# Antibody mutations against a plant SCP2 domain-containing protein

The target is an SCP2 domain-containing protein from Mesangiospermae, possibly just one domain of it: MEGSNLKSAALLEQLHVHLASGAGKELVQMIGFVYHLNISPKKLGFDEEVFVVVDLKKGVVSKGPYEGKPDATFSFTDDDFLAISSGKLNPQMVFIMGKLKIKGSISAAQKSKPSKL

The starting antibody Fv, numbered sequentially along each chain: VH: DVQLQESGPSLVKPSQTLSLTCSVTGDSSSSGDLSWIRKFPGNRLEYMGFVFMFPFIYYNPSLKSRISITRDTSKNQYYLDLNSVTTEDTATYYCANNPLDYWGQGTLVTVSA VL: DIVLTQSPATLSVTPGNSVSLSCRASQSVSILLHWYQQKSHESPRLLIKYAKTRASGIPSRFSGSGSGTDFTLSINSVETEDFGMYFCQQALESTSTFGGGTKLEIK

Co-folded model of the target and the binder:
């Protein structure tokens, strides 16, 4: 991420390179969603967020904001993103603790069908 | 109440790719998490990896070069691919939601020549 | 990886008696420790989540305690349906791990 002071900048670049690979292209074909990452450099809710777009329709990672409507938006701190990506923190636990916030159609799709309860 | 069902071949030859499908039906709860776990002969359980909200896909490092977990949201299905299998990959394979409240029935996969 | 050590490996008990099963983690997992039961020819069943919280539909004779590195599953007044394997799982790290299990068998 050009001009970014994020500790996760290298991770985001690695993801970008991966999406251009053969395995990454398969992922793009299978998923096809656009994700918006709101990354707080130090503390969630107190910092200016860095916006990153993970576009799995085009297979690119780019600086946000996204001009369209992303399919989901994820908010977390830079440190938590690194800990999740390294396997030191389970993202479900981070979500339950309120340190990972999720908004968008992924949640809606999982709840969206009228139930025949 | 979520129901999970594993499907795929019960016999795979060494060096091939083991491919399994987990079909999810019923009230898909909360987070869209799905995990793959296997149980070896002798009752040892191994957590293979998970998908959580799609950008969070995690693989056990012991399997990292060989494993792929993917999802097709239109079919509400998850897939496990394990490449280059050996007889040591013989196990019962399960899919489950986190915190593993709901488990599939399990499918025994034997790797044999 | 966080190693979970379960003891004893086998526990023989007469129905009606109470037992405690131990799970020790190689480093702290806070309360992110779950317990499962697996009977022969069945899938695992979640008993206790987050060290102490009974899962839905689990009888009150099952209880969990502990935090950090030392965890206990207690079964008061063991019933014949309780015999089988018991596993602990740490959910702190994304590389989740299971203990080796405790076999609960009839004495």
């Amino acid at each position: 991420m050009e001009g970014s002071n994020l500790k996760s900048a290298a991770l985001l670049e690695q993801l970008h390179v991966h999406l251009a690979s053969g395995a990454g292209k398969e992922l793009v074909q299978m998923i096809g969603f656009v994700y918006h990452l709101n990354i707080s450099p130090k503390k969630l809710g107190f910092d200016e967020e860095v916006f990153v777009v993970v576009d799995l329709k085009k297979g690119v990672v780019s600086k946000g904001p996204y001009e369209g409507k992303p399919d989901a938006t994820f908010s977390f701190t830079d440190d938590d993103f690194l800990a999740i990506s390294s396997g030191k923190l389970n993202p479900q636990m981070v979500f339950i603790m309120g340190k990972l916030k999720i908004k968008g159609s992924i949640s809606a799709a999982q709840k969206s069908k009228p139930s025949k309860l | 109440d979520v129901q999970l069902q594993e499907s795929g071949p019960s016999l795979v030859k060494p060096s091939q790719t083991l491919s399994l499908t987990c079909s999810v039906t019923g009230d898909s709860s909360s987070s869209g998490d799905l995990s793959w776990i296997r149980k070896f002969p002798g009752n040892r359980l191994e957590y293979m990896g998970f998908v959580f909200m799609f950008p969070f896909i995690y693989y056990n490092p012991s399997l990292k070069s060989r494993i792929s977990i993917t999802r097709d949201t239109s079919k509400n299905q998850y897939y496990l691919d394990l490449n280059s299998v050996t007889t040591e990959d013989t196990a019962t394979y399960y899919c489950a939601n986190n915190p593993l409240d709901y488990w599939g029935q399990g499918t025994l996969v034997t790797v044999s020549a | 990886d966080i190693v979970l050590t379960q003891s004893p490996a086998t526990l023989s008990v007469t129905p009606g008696n109470s037992v405690s099963l131990s799970c020790r983690a190689s480093q702290s997992v806070s309360i992110l420790l779950h317990w499962y039961q697996q009977k022969s020819h069945e899938s695992p069943r979640l008993l206790i989540k987050y060290a102490k919280t009974r899962a839905s539909g689990i009888p009150s004779r099952f209880s969990g305690s502990g935090s950090g590195t030392d965890f206990t599953l207690s079964i008061n007044s063991v019933e014949t349906e309780d015999f089988g394997m018991y596993f602990c799982q740490q959910a702190l790290e994304s590389t989740s791990t299971f203990g080796g299990g405790t076999k609960l068998e009839i004495k």

Every structure and binding verdict here is computed, and none is measured.

## Light CDR3 and neighboring heavy loops

The first mutant, light Ala91Gly with light Glu93Asp, is predicted to be neutral. Position 91 only grazes the target either way. Asp93 settles against target Lys88 and the heavy Ser30 backbone gains a hydrogen bond to target Gln110, but the starting design stays the incumbent.

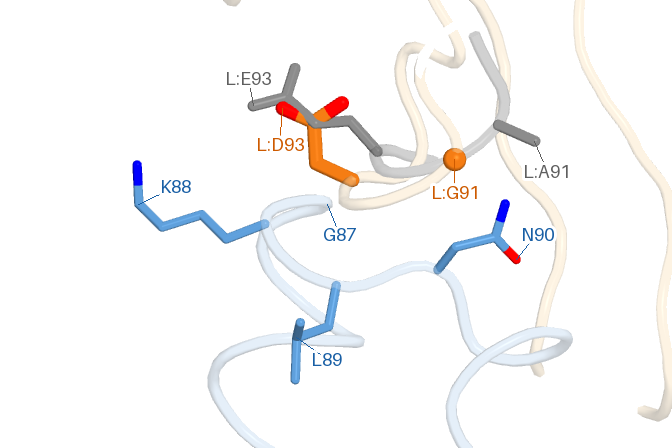
Light Glu93Asp and Ala91Gly beside target Gly87 to Asn90, with old side chains gray, new ones orange and target residues blue. In every panel, a dashed line is a polar contact in that particular model; the text goes by what most predictions agree on, which may be fewer bonds.

Heavy Asp33Met plus heavy Tyr58Phe also comes out neutral in the prediction. Met33 packs against target Gln92, which the aspartate only brushed, while Phe58 loses the tyrosine's faint contact with target Gly87. Neither mutation is kept.

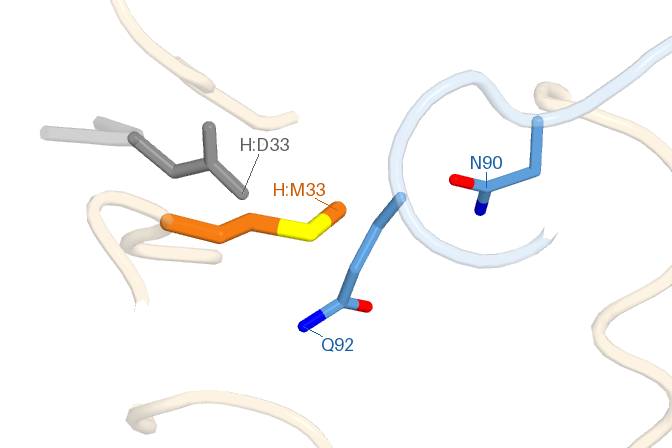
Heavy Asp33Met near target Asn90 and Gln92.

## Heavy CDR2 and the target's 84–100 stretch

Combining heavy Ser28Lys, heavy Phe52Gln and light Leu32Phe is predicted to be deleterious. The mutant cannot be placed reliably on the target. In the incumbent, Ser28 has no stable contact, Leu32 rests on target Met93, and Phe52 lies against target Pro91, Gln92, Phe95 and Leu100. Losing that ring from a mostly nonpolar patch is a plausible cause, though the other mutations may contribute.

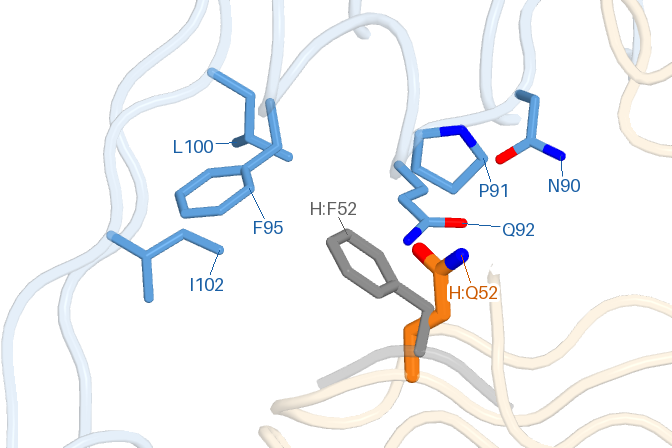
Heavy Phe52Gln laid onto the earlier pose, near target Pro91, Gln92, Phe95 and Leu100.

For heavy Phe52Arg with light Thr95Ser, the prediction is deleterious, again with no dependable pose. Thr95 only skims target Gly87, so suspicion falls on Arg52, which would bring a charge into the same greasy patch.

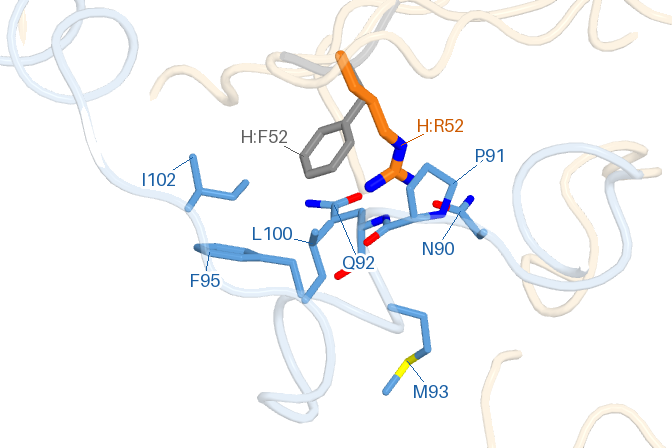
Heavy Phe52Arg laid onto the earlier pose, near target Pro91, Gln92, Phe95 and Leu100.

Heavy Phe56Asp and heavy Ile57Tyr together are predicted to be deleterious. The model finds no convincing placement. Ile57 makes no lasting contact, whereas Phe56 sits against target Ile84, Pro91 and Leu100. An aspartate there would probably shed water without finding a compensating partner.

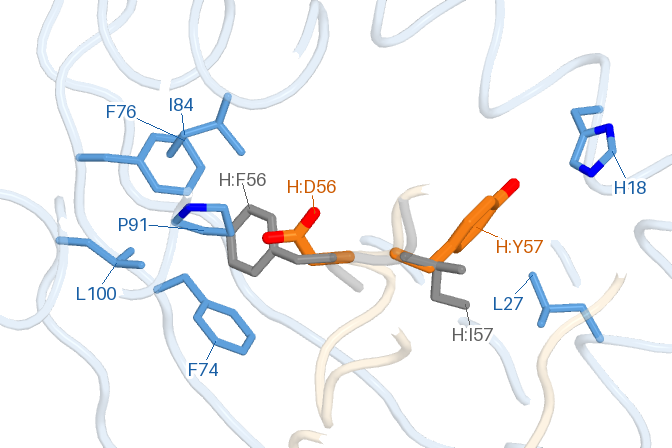
Heavy Phe56Asp and Ile57Tyr laid onto the earlier pose, near target Ile84, Pro91 and Leu100.

## Light CDR3 at the target's Gly87 loop

Light Ser94Glu alone is predicted to be deleterious, leaving the pose uncertain. Ser94 nestles against target Gly87, and their backbones share a hydrogen bond. Glutamate has the same backbone groups, so its longer, charged side chain presumably does not suit such a close approach.

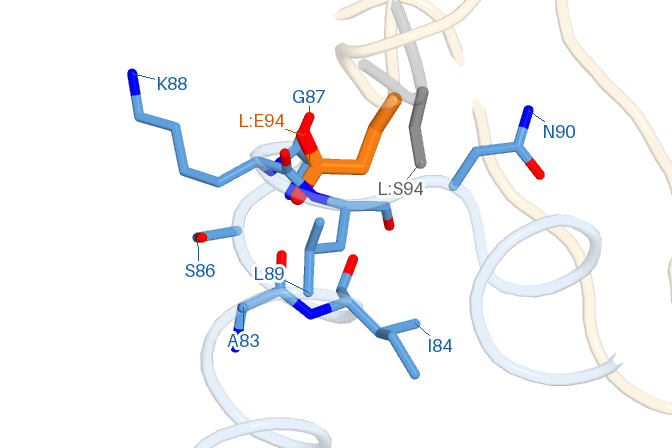
Light Ser94Glu laid onto the earlier pose, beside target Gly87, Lys88 and Leu89.

## The target's strands and Asn90 region

Heavy Pro55Phe is predicted to be beneficial and becomes the incumbent. Proline only grazes target Phe74, while phenylalanine packs against target Tyr35, Leu37 and Phe74, all on strands. The larger ring likely covers hydrophobic surface that proline cannot reach. Heavy Phe54 gives up its own contact with Tyr35, and light Tyr50 picks up target Met93.

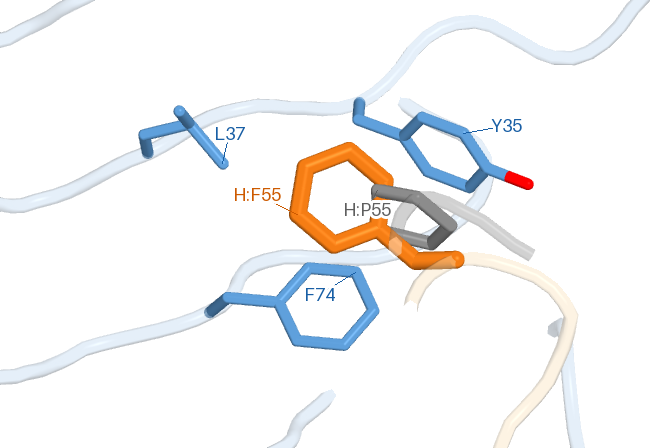
Heavy Pro55Phe against target Tyr35, Leu37 and Phe74.

The prediction for light Ala91Asn with light Thr95Leu is beneficial, and both carry forward. Where alanine only brushed the target, Asn91 makes a backbone hydrogen bond to target Asn90 and packs on target Met93. Leu95 has no steady contact. Elsewhere, heavy Thr73 meets target Ile31 and light Tyr50 leaves Met93. Asn91 looks the likelier contributor, but it is not tested alone.

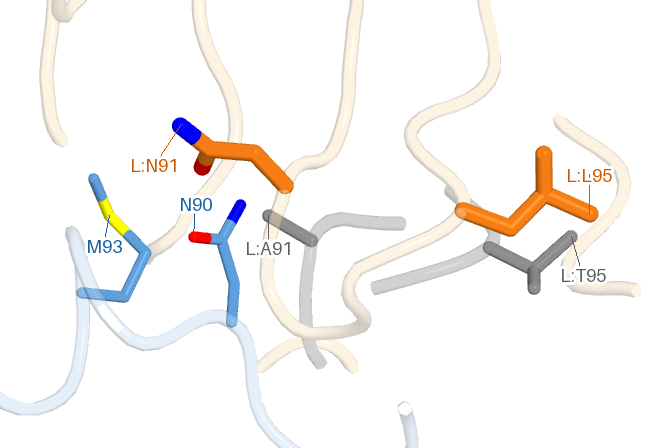
Light Ala91Asn and Thr95Leu, with target Asn90 and Met93.

Heavy Phe55His paired with light Tyr50Asp is predicted to be strongly deleterious. The pose shifts. In the incumbent, Phe55 touches target Tyr35, Leu37, Val54 and Phe74; His55 instead lies on target Ile31 and hydrogen-bonds to target Gln110. Tyr50 rests on target Ile96 and Leu117, but Asp50 merely skims target Met93.

Heavy Met53 also loses its backbone hydrogen bond to target Tyr35, and heavy Phe54 leaves target Phe33 and Ile106, although heavy Phe50 gains target Gln92. Both mutations put a more polar group at a hydrophobic contact, so either could be responsible.

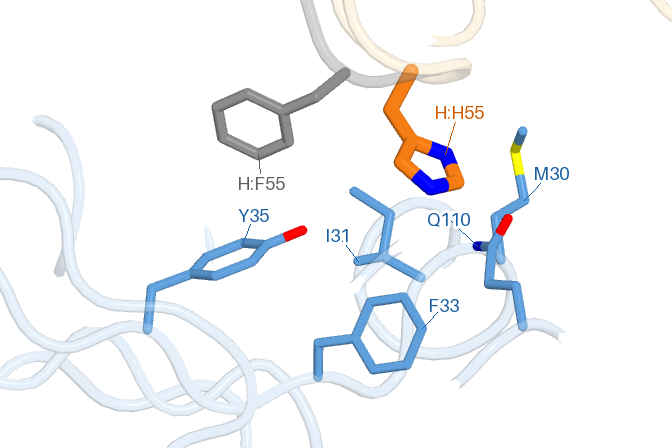
Heavy Phe55His near target Ile31, Tyr35 and Gln110, with the old binder laid onto the new pose.

## Heavy CDR1 and the rim

Heavy Ser30Leu is predicted to be neutral and is not retained. Serine only brushes target Ala109 and Gln110, and leucine finds no stable partner, which suggests that this position contributes little.

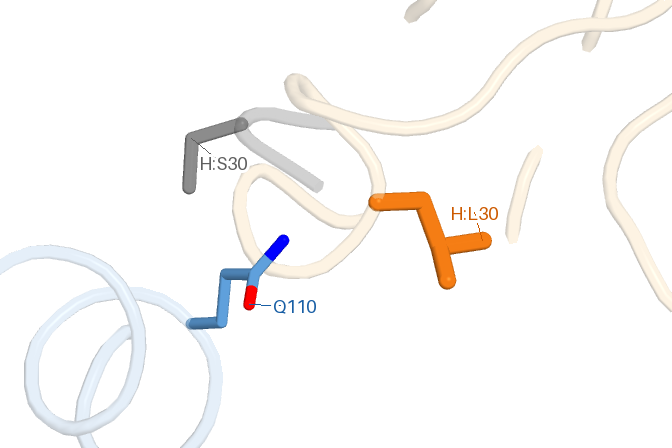
Heavy Ser30Leu near target Gln110, with the old binder laid onto the new pose.

Heavy Ser31Gly with light Ala55Glu makes a new incumbent, as the pair is predicted to be beneficial. Ser31 packs on target Gln110, whereas Gly31 only grazes that residue and target Ile106. Light position 55 has no steady contact before or after. These contacts do not explain the gain.

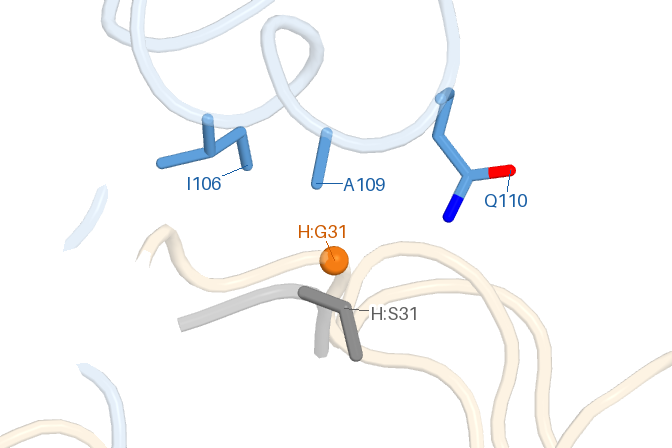
Heavy Ser31Gly beside target Ile106, Ala109 and Gln110.

## Around target Pro91

The mutant carrying heavy Asp27Glu, heavy Phe52Tyr and light Glu93Ser is predicted to be beneficial, and all three are kept. Position 27 remains without a stable contact. Tyr52 keeps the phenylalanine's current contacts with target Pro91, Gln92 and Ile102 but loses target Phe95. Ser93 trades glutamate's packing on target Lys88 for faint contacts from Gly87 to Asn90, and light Leu92 now rests on target Leu89. Credit cannot be divided, but the result fits a preference for a ring at heavy 52.

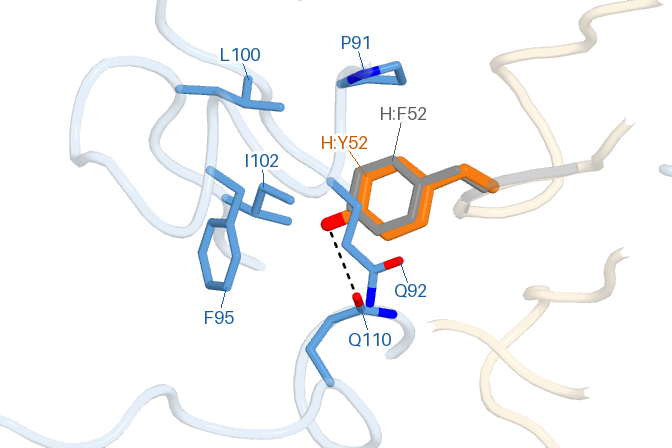
Heavy Phe52Tyr among target Pro91, Gln92, Phe95 and Ile102.

Together, heavy Phe50Tyr, heavy Pro99Val and light Ser94Gly are predicted to be strongly deleterious. No trustworthy pose emerges. In the incumbent, Phe50 lies on target Pro91 and Pro99 grazes target Gln92. Ser94 holds target Gly87 and also hydrogen-bonds to the target Leu89 backbone. Glycine removes the serine side chain and may loosen the loop, though the heavy mutations could matter as much.

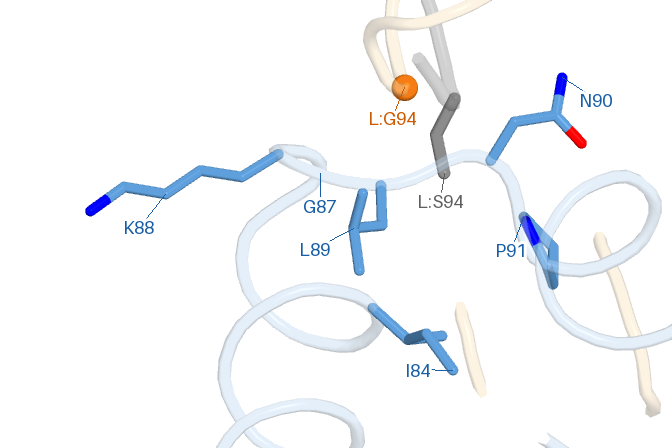
Light Ser94Gly beside target Gly87, Leu89 and Asn90.

## Heavy CDR2 against the strands

On its own, heavy Phe55Gly is predicted to be strongly deleterious. The complex can no longer be modelled with confidence. Glycine offers no side chain to target Tyr35, Leu37, Val54 and Phe74, and its flexibility may add to the cost.

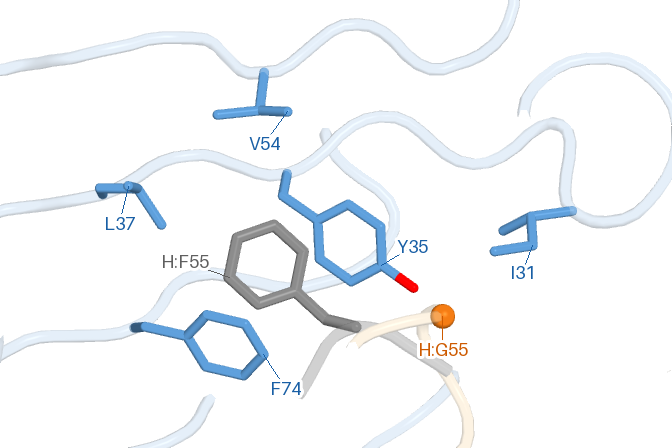
Heavy Phe55Gly laid onto the earlier pose, facing target Tyr35, Leu37, Val54 and Phe74.

Heavy Phe55Leu is predicted to be deleterious, though less severely. Leucine still packs on target Tyr35 and Phe74 but misses Leu37 and Val54. Hydrophobicity alone seems insufficient, and the site appears to need the reach of a phenyl ring.

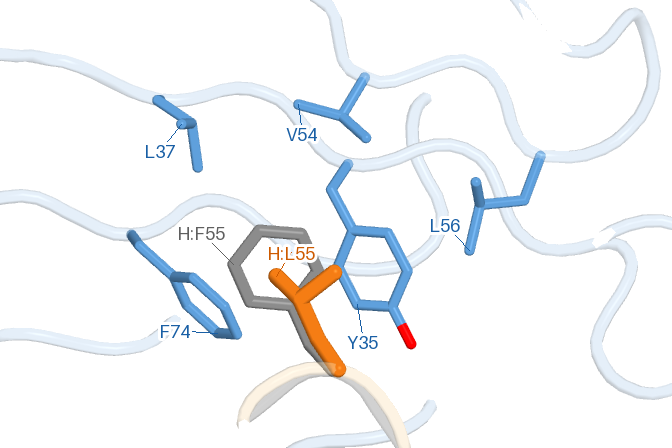
Heavy Phe55Leu near target Tyr35, Leu37, Val54 and Phe74.

## The whole interface

The best design carries heavy Asp27Glu, Ser31Gly, Phe52Tyr and Pro55Phe with light Ala55Glu, Ala91Asn, Glu93Ser and Thr95Leu. It is predicted to bind far better than the start, with a confidently modelled interface.

Its sequence: VH: DVQLQESGPSLVKPSQTLSLTCSVTGESSSGGDLSWIRKFPGNRLEYMGFVYMFFFIYYNPSLKSRISITRDTSKNQYYLDLNSVTTEDTATYYCANNPLDYWGQGTLVTVSA VL: DIVLTQSPATLSVTPGNSVSLSCRASQSVSILLHWYQQKSHESPRLLIKYAKTRESGIPSRFSGSGSGTDFTLSINSVETEDFGMYFCQQNLSSLSTFGGGTKLEIK

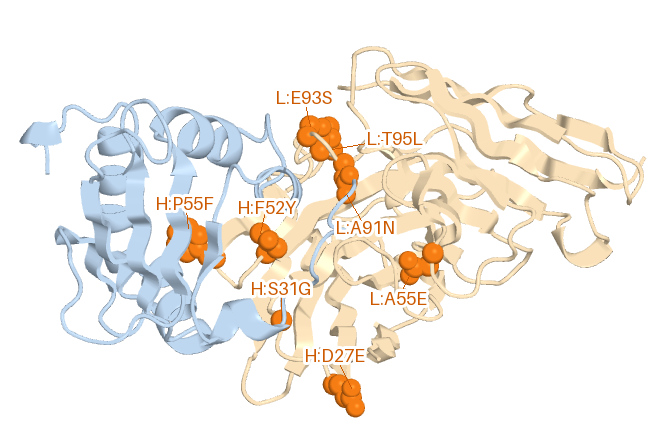
The complete complex, with the target pale blue, the binder pale orange and side chains that differ from the start as orange spheres.

The predictions favor a large hydrophobic heavy CDR2. The clearest preference is phenylalanine at heavy 55, covering target Tyr35, Leu37, Val54 and Phe74. With less direct evidence, they favor an aromatic at heavy 52, by target Pro91, Gln92 and Ile102, and at heavy 56, by target Phe74, Phe76, Ile84 and Pro91. Heavy Phe50, Met53 and Phe54 extend this surface, with Met53 adding a backbone hydrogen bond to target Tyr35.

On the light chain, the favored arrangement has Asn91, Leu92 and Ser94 hydrogen-bonding along the target's Gly87 to Asn90 loop, largely through backbone groups. Leu32 covers target Met93, and Tyr50 covers target Ile96 and Leu117.

The predictions disfavor shrinking heavy 55 or putting glutamate at light 94. Judging only from combined mutations, it also seems best to avoid glycine at light 94 and charged or strongly polar replacements for the rings at heavy 52, 55 and 56 and light 50.